# Fitting a minibinder to a Gcp-like domain

The starting design is a 73-residue minibinder built from four strands and a helix. Its target is a Gcp-like domain-containing protein from the Parcubacteria group, and at the outset the prediction cannot settle on how the two sit together. All structures and binding effects here come from computation, with nothing measured at the bench.

Target sequence: MILCIDTTQKEKLEVRIYDSRREQSDMISVPFFCNESELLLKTIDDILKKNTLQKPQGIIVVKGATGRFSRIRLGVTITNALGFAWDVPVFGILQNEEIESAVHTISESAGFEAPVIPVYDKEPNVI

Starting binder: DEDEVEISFYDPDGDGEVVASLDVFNPANGAPLELTIEFDEDDNRLVFRARAKDSEKLRELKDILLETFGLPQ

Predicted structure:
Amino acid sequence: MILCIDTTQKEKLEVRIYDSRREQSDMISVPFFCNESELLLKTIDDILKKNTLQKPQGIIVVKGATGRFSRIRLGVTITNALGFAWDVPVFGILQNEEIESAVHTISESAGFEAPVIPVYDKEPNVI
Amino acid sequence: DEDEVEISFYDPDGDGEVVASLDVFNPANGAPLELTIEFDEDDNRLVFRARAKDSEKLRELKDILLETFGLPQ
Repeated sequence: MILCIDTTQKEKLEVRIYDSRREQSDMISVPFFCNESELLLKTIDDILKKNTLQKPQGIIVVKGATGRFSRIRLGVTITNALGFAWDVPVFGILQNEEIESAVHTISESAGFEAPVIPVYDKEPNVI
Repeated sequence: DEDEVEISFYDPDGDGEVVASLDVFNPANGAPLELTIEFDEDDNRLVFRARAKDSEKLRELKDILLETFGLPQ
């Protein structure tokens, strides 16, 4: 079971579970409020318990999108911390990427090897 | 008003091996804090709180988190 975390949408937080056939088997979507860190952690705990999982086999996170960079940072950091602590692989996708390809790729890894590095929007450089 | 990074890992076997679990921070609960994360938009800071018996595991996690927030090489 692969956990997918998306903190990049302005009005909601989504956490999903993908199975070994690269199909989404569950999702929790909640409105964002204050206390986003507590909400994200609670939402992850809720979906794992709902699916009778102690930990995922890997974590995918949205590492870049148009939007507030603080929410990308939140999702990526939690993913890296949990991936390191559980010793499971982590993988980052952009908001417009196909998640099923990432699920396939991460399923070939056995443990934590490298953290996800966030991709932030930047204004064009001036020369 | 500033919060510090605190990272908590719990050792359920008591043999010095570090295991993390997901806990919801609840001030009234008193449960071990594995990982607590706050974001301060005013200061643009992300604050982590973690604990572990093995200080090497805390250092490794700190390095990973700093790498994800630091500038690229």

Each candidate makes one or more swaps in the template, meaning the best design so far, and is judged against it. Swaps are always in the binder.

## The binder's helix and strands

We begin with F69L, in the helix. Without a reliable starting orientation, Phe69 has no partner we can name. The candidate ranks better and becomes the template. Leu69 lies against the target's Arg73, whose side chain offers a nonpolar stem below its charged tip. Leucine may fit there more easily than a rigid ring.

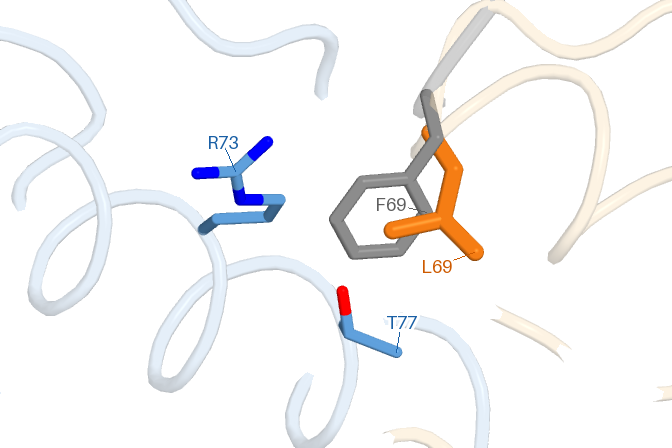
F69L beside target Arg73 and Thr77, with the old side chain gray, the new one orange and target residues blue. Throughout, dashed lines are the polar contacts of just the one model drawn; only those that persist from model to model count as bonds in the text.

Y10P/E41P puts prolines in the first strand and a loop, replacing residues with no consistent hold on the target. The pair is predicted to be beneficial and is carried forward. Neither proline makes a lasting contact, but the binder repositions: its Phe9, Ala20 and Leu65 meet target Arg73, Glu38 and Thr77, respectively, while its Thr68 leaves Thr77. Proline restricts the backbone, so the effect may come through the binder's shape.

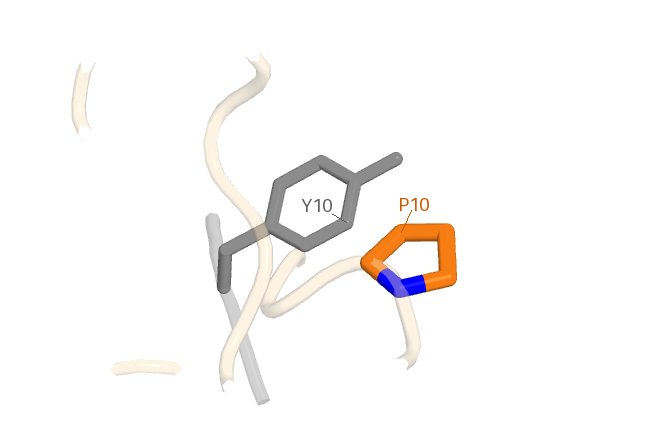
Y10P, with the old binder laid onto the new pose and no target residue near enough to draw.

E60D/L61I alters helix neighbors that both touch target Phe84, with Leu61 also reaching Ala81. This candidate is predicted to bind worse and is dropped. The new residues keep the same partners, and binder Val24 even gains target Ala85, so the contacts do not explain the loss. One possibility is that aspartate and isoleucine suit a helix less well than glutamate and leucine.

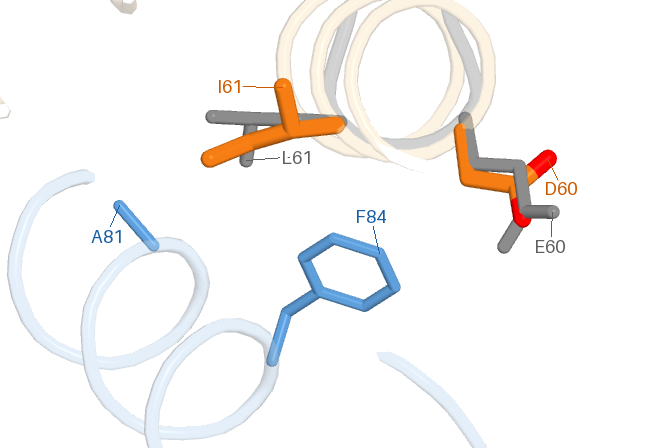
E60D/L61I next to target Ala81 and Phe84.

In A20G/F25R, the second strand loses the methyl group that rests on target Glu38, and a loop trades an unengaged phenylalanine for arginine. The candidate ranks far better, making it the template. Gly20 only grazes target Ser37, Glu38 and Leu41, and Arg25 brushes Trp86. The clearer gains lie elsewhere: binder Phe9 adds target Ser70 and Leu74, and binder Asp11 forms a salt bridge with Arg71. Removing the methyl may let the strand settle differently, though either swap could be responsible.

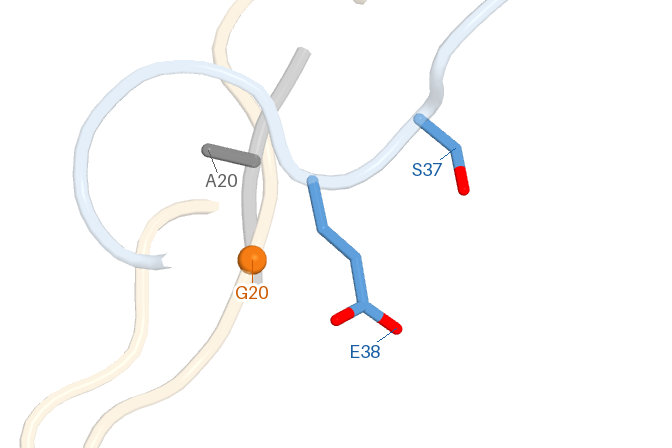
A20G near target Ser37 and Glu38, with the old binder superimposed on the new pose.

## The loops and their neighbors

E17W/V19I/L35Y/I37M changes two loop positions and two in the third strand. Glu17 touches target Phe32 and forms a salt bridge with Arg71, while Val19 touches Ser37 and pairs its backbone with Glu38 and Leu39. Leu35 rests on target Ala81 and Leu82, and Ile37 on Leu41.

The set is predicted to be severely damaging and is discarded. Trp17, Ile19 and Met37 all converge on target Leu74, which binder Phe9 loses, and Tyr35 hydrogen-bonds to the backbone of Ala81. Position 17 gives up its salt bridge and position 19 its backbone pairing. Added bulk plausibly displaces well-matched contacts.

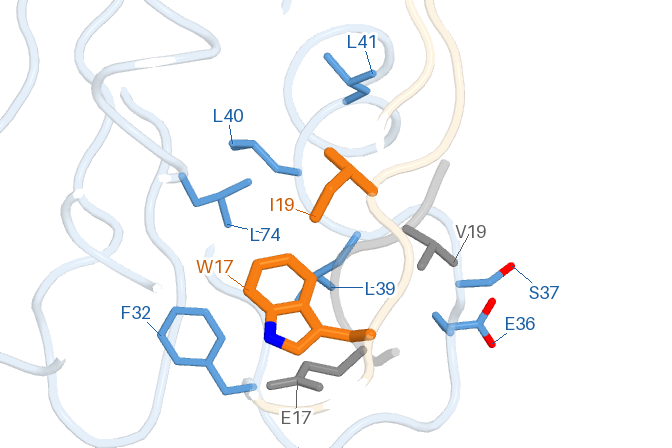
E17W/V19I among target residues including Phe32, Ser37, Leu39 and Leu74.

Next comes P12M/N26Q/L65V. Pro12 has no regular partner, Asn26 skims target Lys55, Ala85 and Trp86, and Leu65 sits on Thr77. The candidate ranks much worse, so the template stands. The binder moves, with Met12 lying on target Arg73 and Leu74 while Phe9 loses Ser70 and Leu74. Gln26 disengages, and the shorter Val65 hardly reaches Thr77 and Ala81. Competition with Phe9 and a thinner helix contact could both contribute.

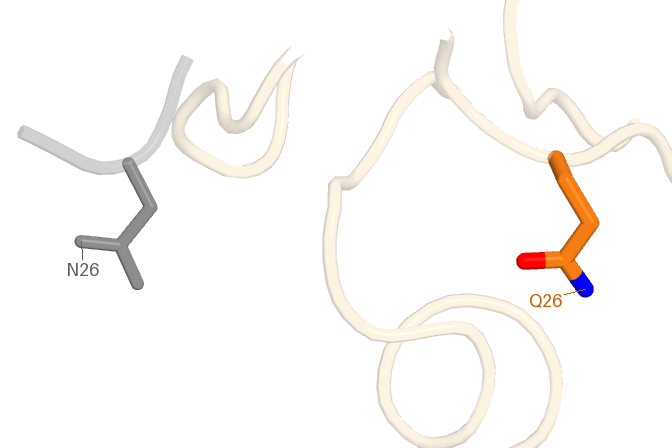
N26Q, with the old binder overlaid on the new pose and no target residue within drawing range.

G14D/E60R replaces a loop glycine that brushes target Arg68 and Arg71, along with the glutamate on Phe84. It is predicted to destabilize the complex greatly and is not kept. Asp14 finds no stable partner despite those arginines, and Arg60 stays on Phe84. Binder Phe9 again loses target Ser70 and Leu74, and Asp11 loosens from Ser70, suggesting that the loop has rearranged unfavorably.

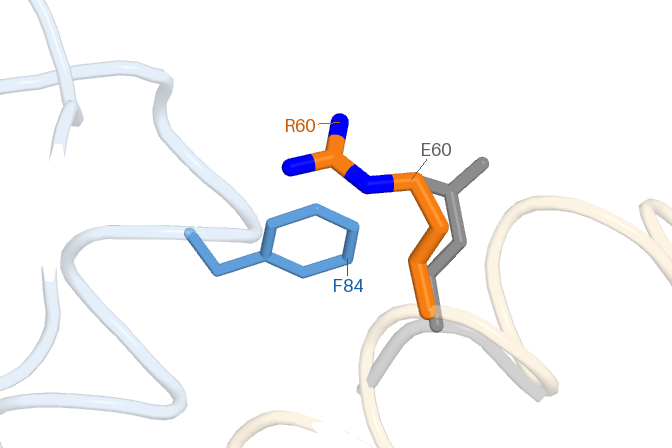
E60R beside target Phe84.

G14D/D15K/G20S/F48V tries the aspartate in different company. Gly14 lightly touches the same arginines, Asp15 has no settled contact, and Gly20 skims target Ser37, Glu38 and Leu41. Phe48, in the fourth strand, covers target Thr77, Ile78 and Ala81.

This combination is predicted to be advantageous and becomes the template. Asp14 now hydrogen-bonds to target Ser37 and the backbone of Glu36, despite sharing that glutamate's charge. Lys15 pairs backbone to backbone with Cys34, Ser20 bonds to the backbone of Ser37, and Val48 retains only Ile78. Binder Glu17 exchanges its Arg71 salt bridge for a backbone bond to Glu38. This polar network probably outweighs the lost contacts, and the value of Asp14 seems to depend on its surroundings.

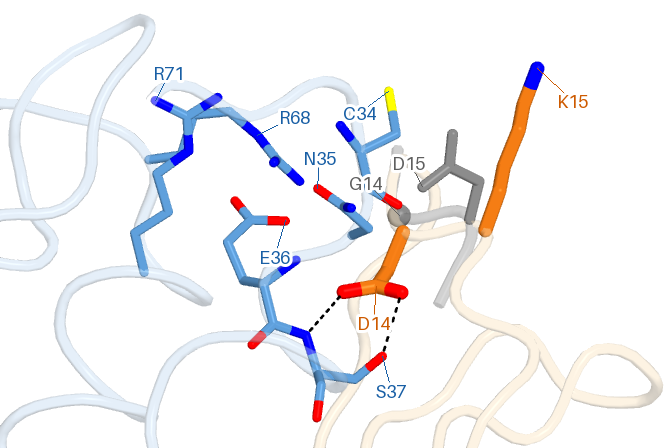
G14D/D15K with target Cys34, Glu36, Ser37, Arg68 and Arg71.

D11Y/A28F introduces aromatics at Asp11, which touches and hydrogen-bonds to target Ser70, and at Ala28, which has no dependable contact. The candidate is predicted to bind far worse and is set aside. Tyr11 lies on target Ser70 and Leu74 and moves its hydrogen bond to Glu36, while Phe28 stays unengaged. Binder Asp14 loses its bond to the Glu36 backbone, and Glu17 and Val18 lose theirs to Glu38. The ring may be prying the loop away.

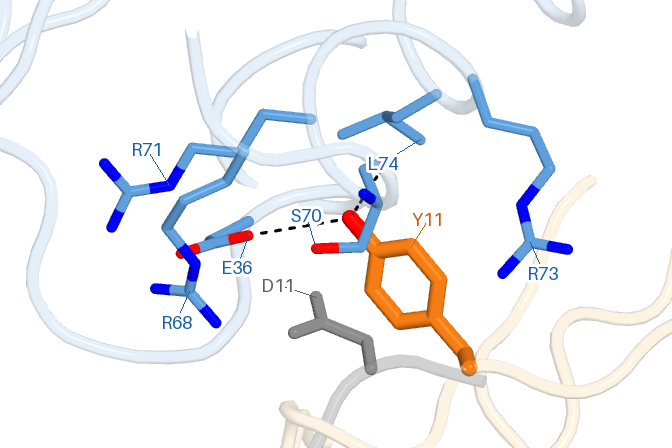
D11Y near target Glu36, Ser70, Arg73 and Leu74.

## The target patch from Ala81 to Trp86

V24A/K57A trims two side chains. Val24 touches target Leu82, Ala85 and Trp86, and Lys57 lies along Phe84. The pair is predicted to be neutral, leaving the template unchanged. Ala24 keeps only Trp86, Ala57 still touches Phe84, and binder Leu22 gains target Ile44, which may compensate.

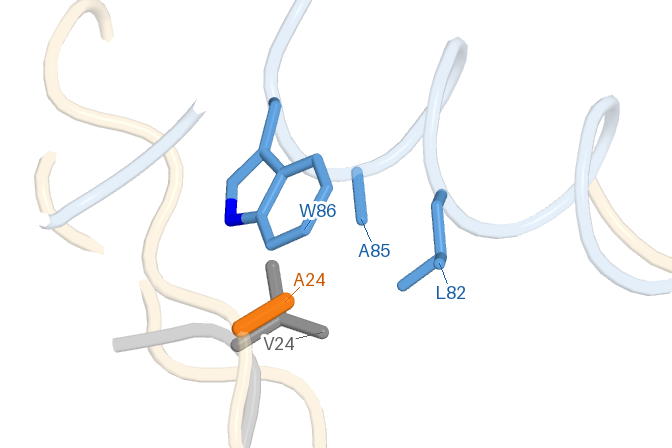
V24A beside target Leu82, Ala85 and Trp86.

V24I instead enlarges the valine that meets those target residues. It ranks worse and is rejected. Ile24 also keeps only Trp86, but now binder Pro10, Asp14 and Lys15 lose hydrogen bonds to target Arg73, Glu36 and Cys34, respectively. The extra carbon may nudge the binder enough to disturb the distant loop.

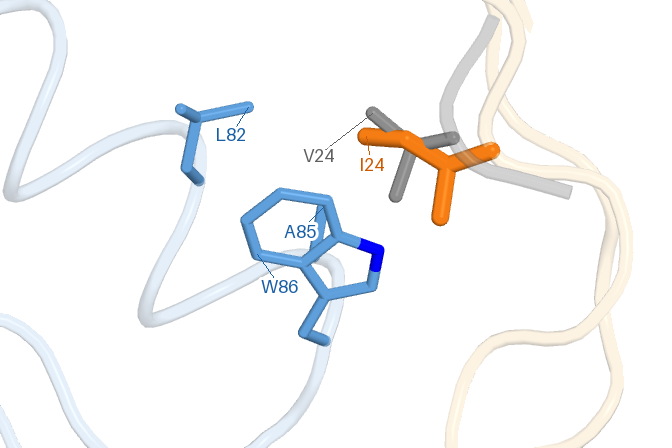
V24I against target Leu82, Ala85 and Trp86.

L35W puts tryptophan where leucine rests on target Ala81 and Leu82. The swap is predicted to be strongly deleterious and goes no further. Trp35 reaches Ala81, Phe84 and Ala85, but the binder shifts: Phe9 and Pro10 lose target Arg73, and Asp11 its bond to Ser70. The site appears too tight for a large ring, consistent with the earlier candidate containing Tyr35.

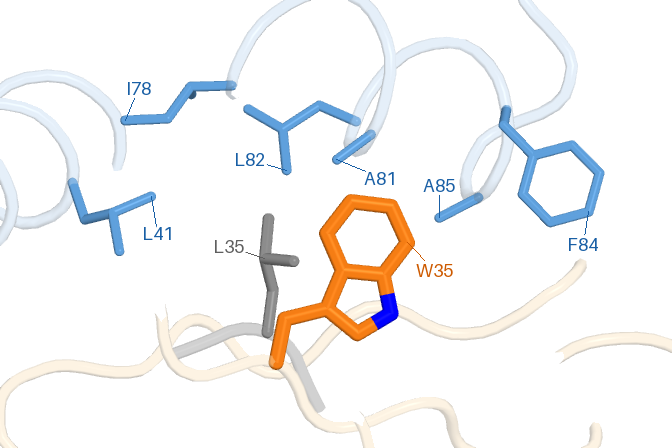
L35W among target Leu41, Ile78, Ala81, Leu82, Phe84 and Ala85.

V24A alone shortens the side chain touching target Leu82, Ala85 and Trp86. It is predicted to be tolerated, without a gain, so the template stays. Again Ala24 holds Trp86 and binder Leu22 picks up target Ile44. Since alanine and isoleucine give up the same local partners, the isoleucine's penalty more likely comes from its bulk.

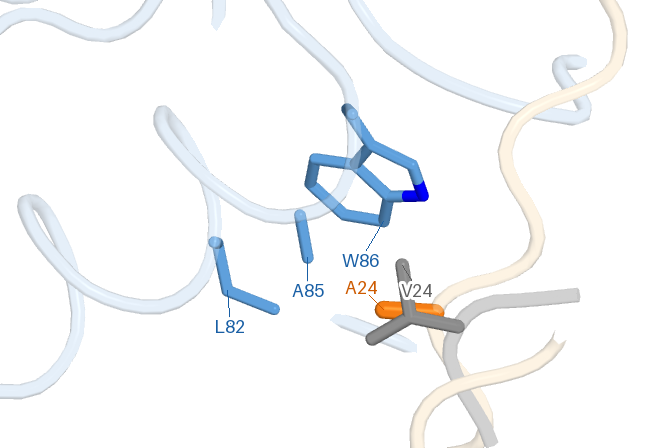
V24A on its own, with target Leu82, Ala85 and Trp86.

## Across the sheet and helix

F9V/R45A/E60K/E67R spans the interface. Phe9 lies on target Arg73 and Leu74, Arg45 hydrogen-bonds to the backbone of Ile127, Glu60 touches Phe84, and Glu67 touches Pro115. The candidate ranks far worse and is abandoned. Val9 reaches only Arg73 and Ala45 lets go, while Lys60 and Arg67 keep their partners. Binder Glu17, Val18 and Ser20 also lose hydrogen bonds to target Glu38 and Ser37. The two truncations are plausible causes, but cannot be separated from the charge reversals.

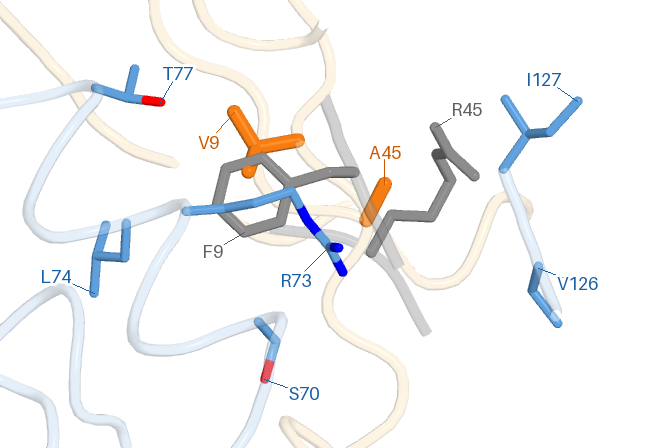
F9V/R45A with target residues including Arg73, Leu74 and Ile127.

D11Y/P12S/V48L/L69M revisits the aspartate bonded to target Ser70. It also changes the unengaged Pro12, Val48 on target Ile78, and Leu69 on Arg73. Together these are predicted to destabilize the complex markedly, and none is retained. Tyr11 again bonds to target Glu36, Ser12 grazes Arg68, and Leu48 and Met69 keep their partners. Binder Pro10 loses its bond to Arg73, and Glu67 leaves Pro115. Tyr11 is a recurring suspect, though never tested alone.

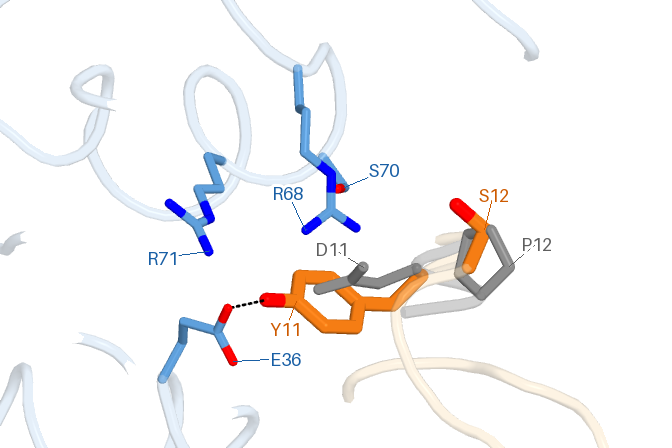
D11Y/P12S near target Glu36, Arg68, Ser70 and Arg71.

V24A/I37T/E60R changes the valine on target Leu82, Ala85 and Trp86, the isoleucine on Ser37, Leu41 and Ile78, and the glutamate on Phe84. It is predicted to bind better and becomes the template. Binder Thr37 keeps target Leu41 and adds a hydrogen bond to the backbone of Ser37, while binder Ser20 switches from that backbone to Glu38's. Ala24 stays on Trp86 and Arg60 on Phe84. Threonine is an appealing explanation, offering a hydroxyl where a nonpolar patch meets polar backbone, but its contribution is not isolated.

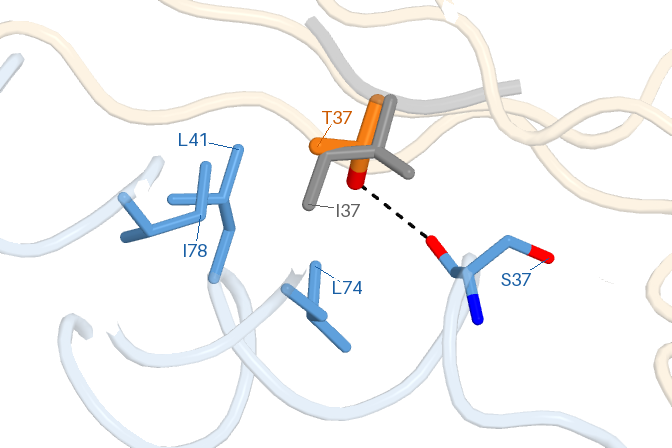
I37T among target Ser37, Leu41, Leu74 and Ile78.

## What the target wants

That candidate is the best overall, ranking far above the start and adopting a confidently predicted interface.

Final binder: DEDEVEISFPDPDDKGEVVSSLDARNPANGAPLELTTEFDPDDNRLVVRARAKDSEKLRRLKDILLETLGLPQ

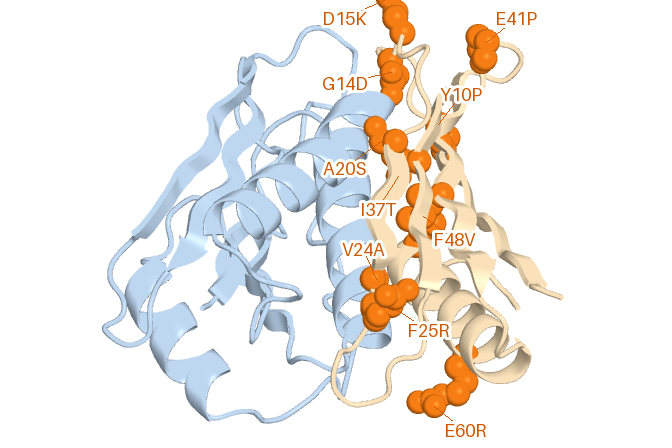
The final complex, with the target pale blue, the binder pale orange and side chains that differ from the start as orange spheres.

The predictions favor a nonpolar core of moderately sized side chains. Binder Leu22, Leu35 and Val48 cover the target surface around Leu41, Ile44, Ile78 and Leu82, while Leu61, Ile64 and Leu65 follow Thr77, Ala81 and Phe84. At one end, Phe9 lies across target Arg73 and Leu74, with Leu69 also on Arg73. Position 24, by target Trp86, accepts alanine or valine. Position 60 touches Phe84 with either charge and shows no clear preference.

Beside this core, the favored design uses small polar side chains and backbone hydrogen bonds. Binder Asp11 engages target Ser70, Asp14 and Thr37 engage Ser37, Lys15 pairs with Cys34, and Glu17, Val18 and Ser20 bond to Glu38.

The clearest things to avoid are tryptophan at binder position 35 and isoleucine at 24, each predicted to hurt on its own. Tyrosine at 11, bulkier residues in the adjoining loop and a shortened Phe9 are suspect from combined swaps. Above all, the predictions favor keeping Phe9 seated and the loop's hydrogen bonds intact over adding bulk to reach more of the target.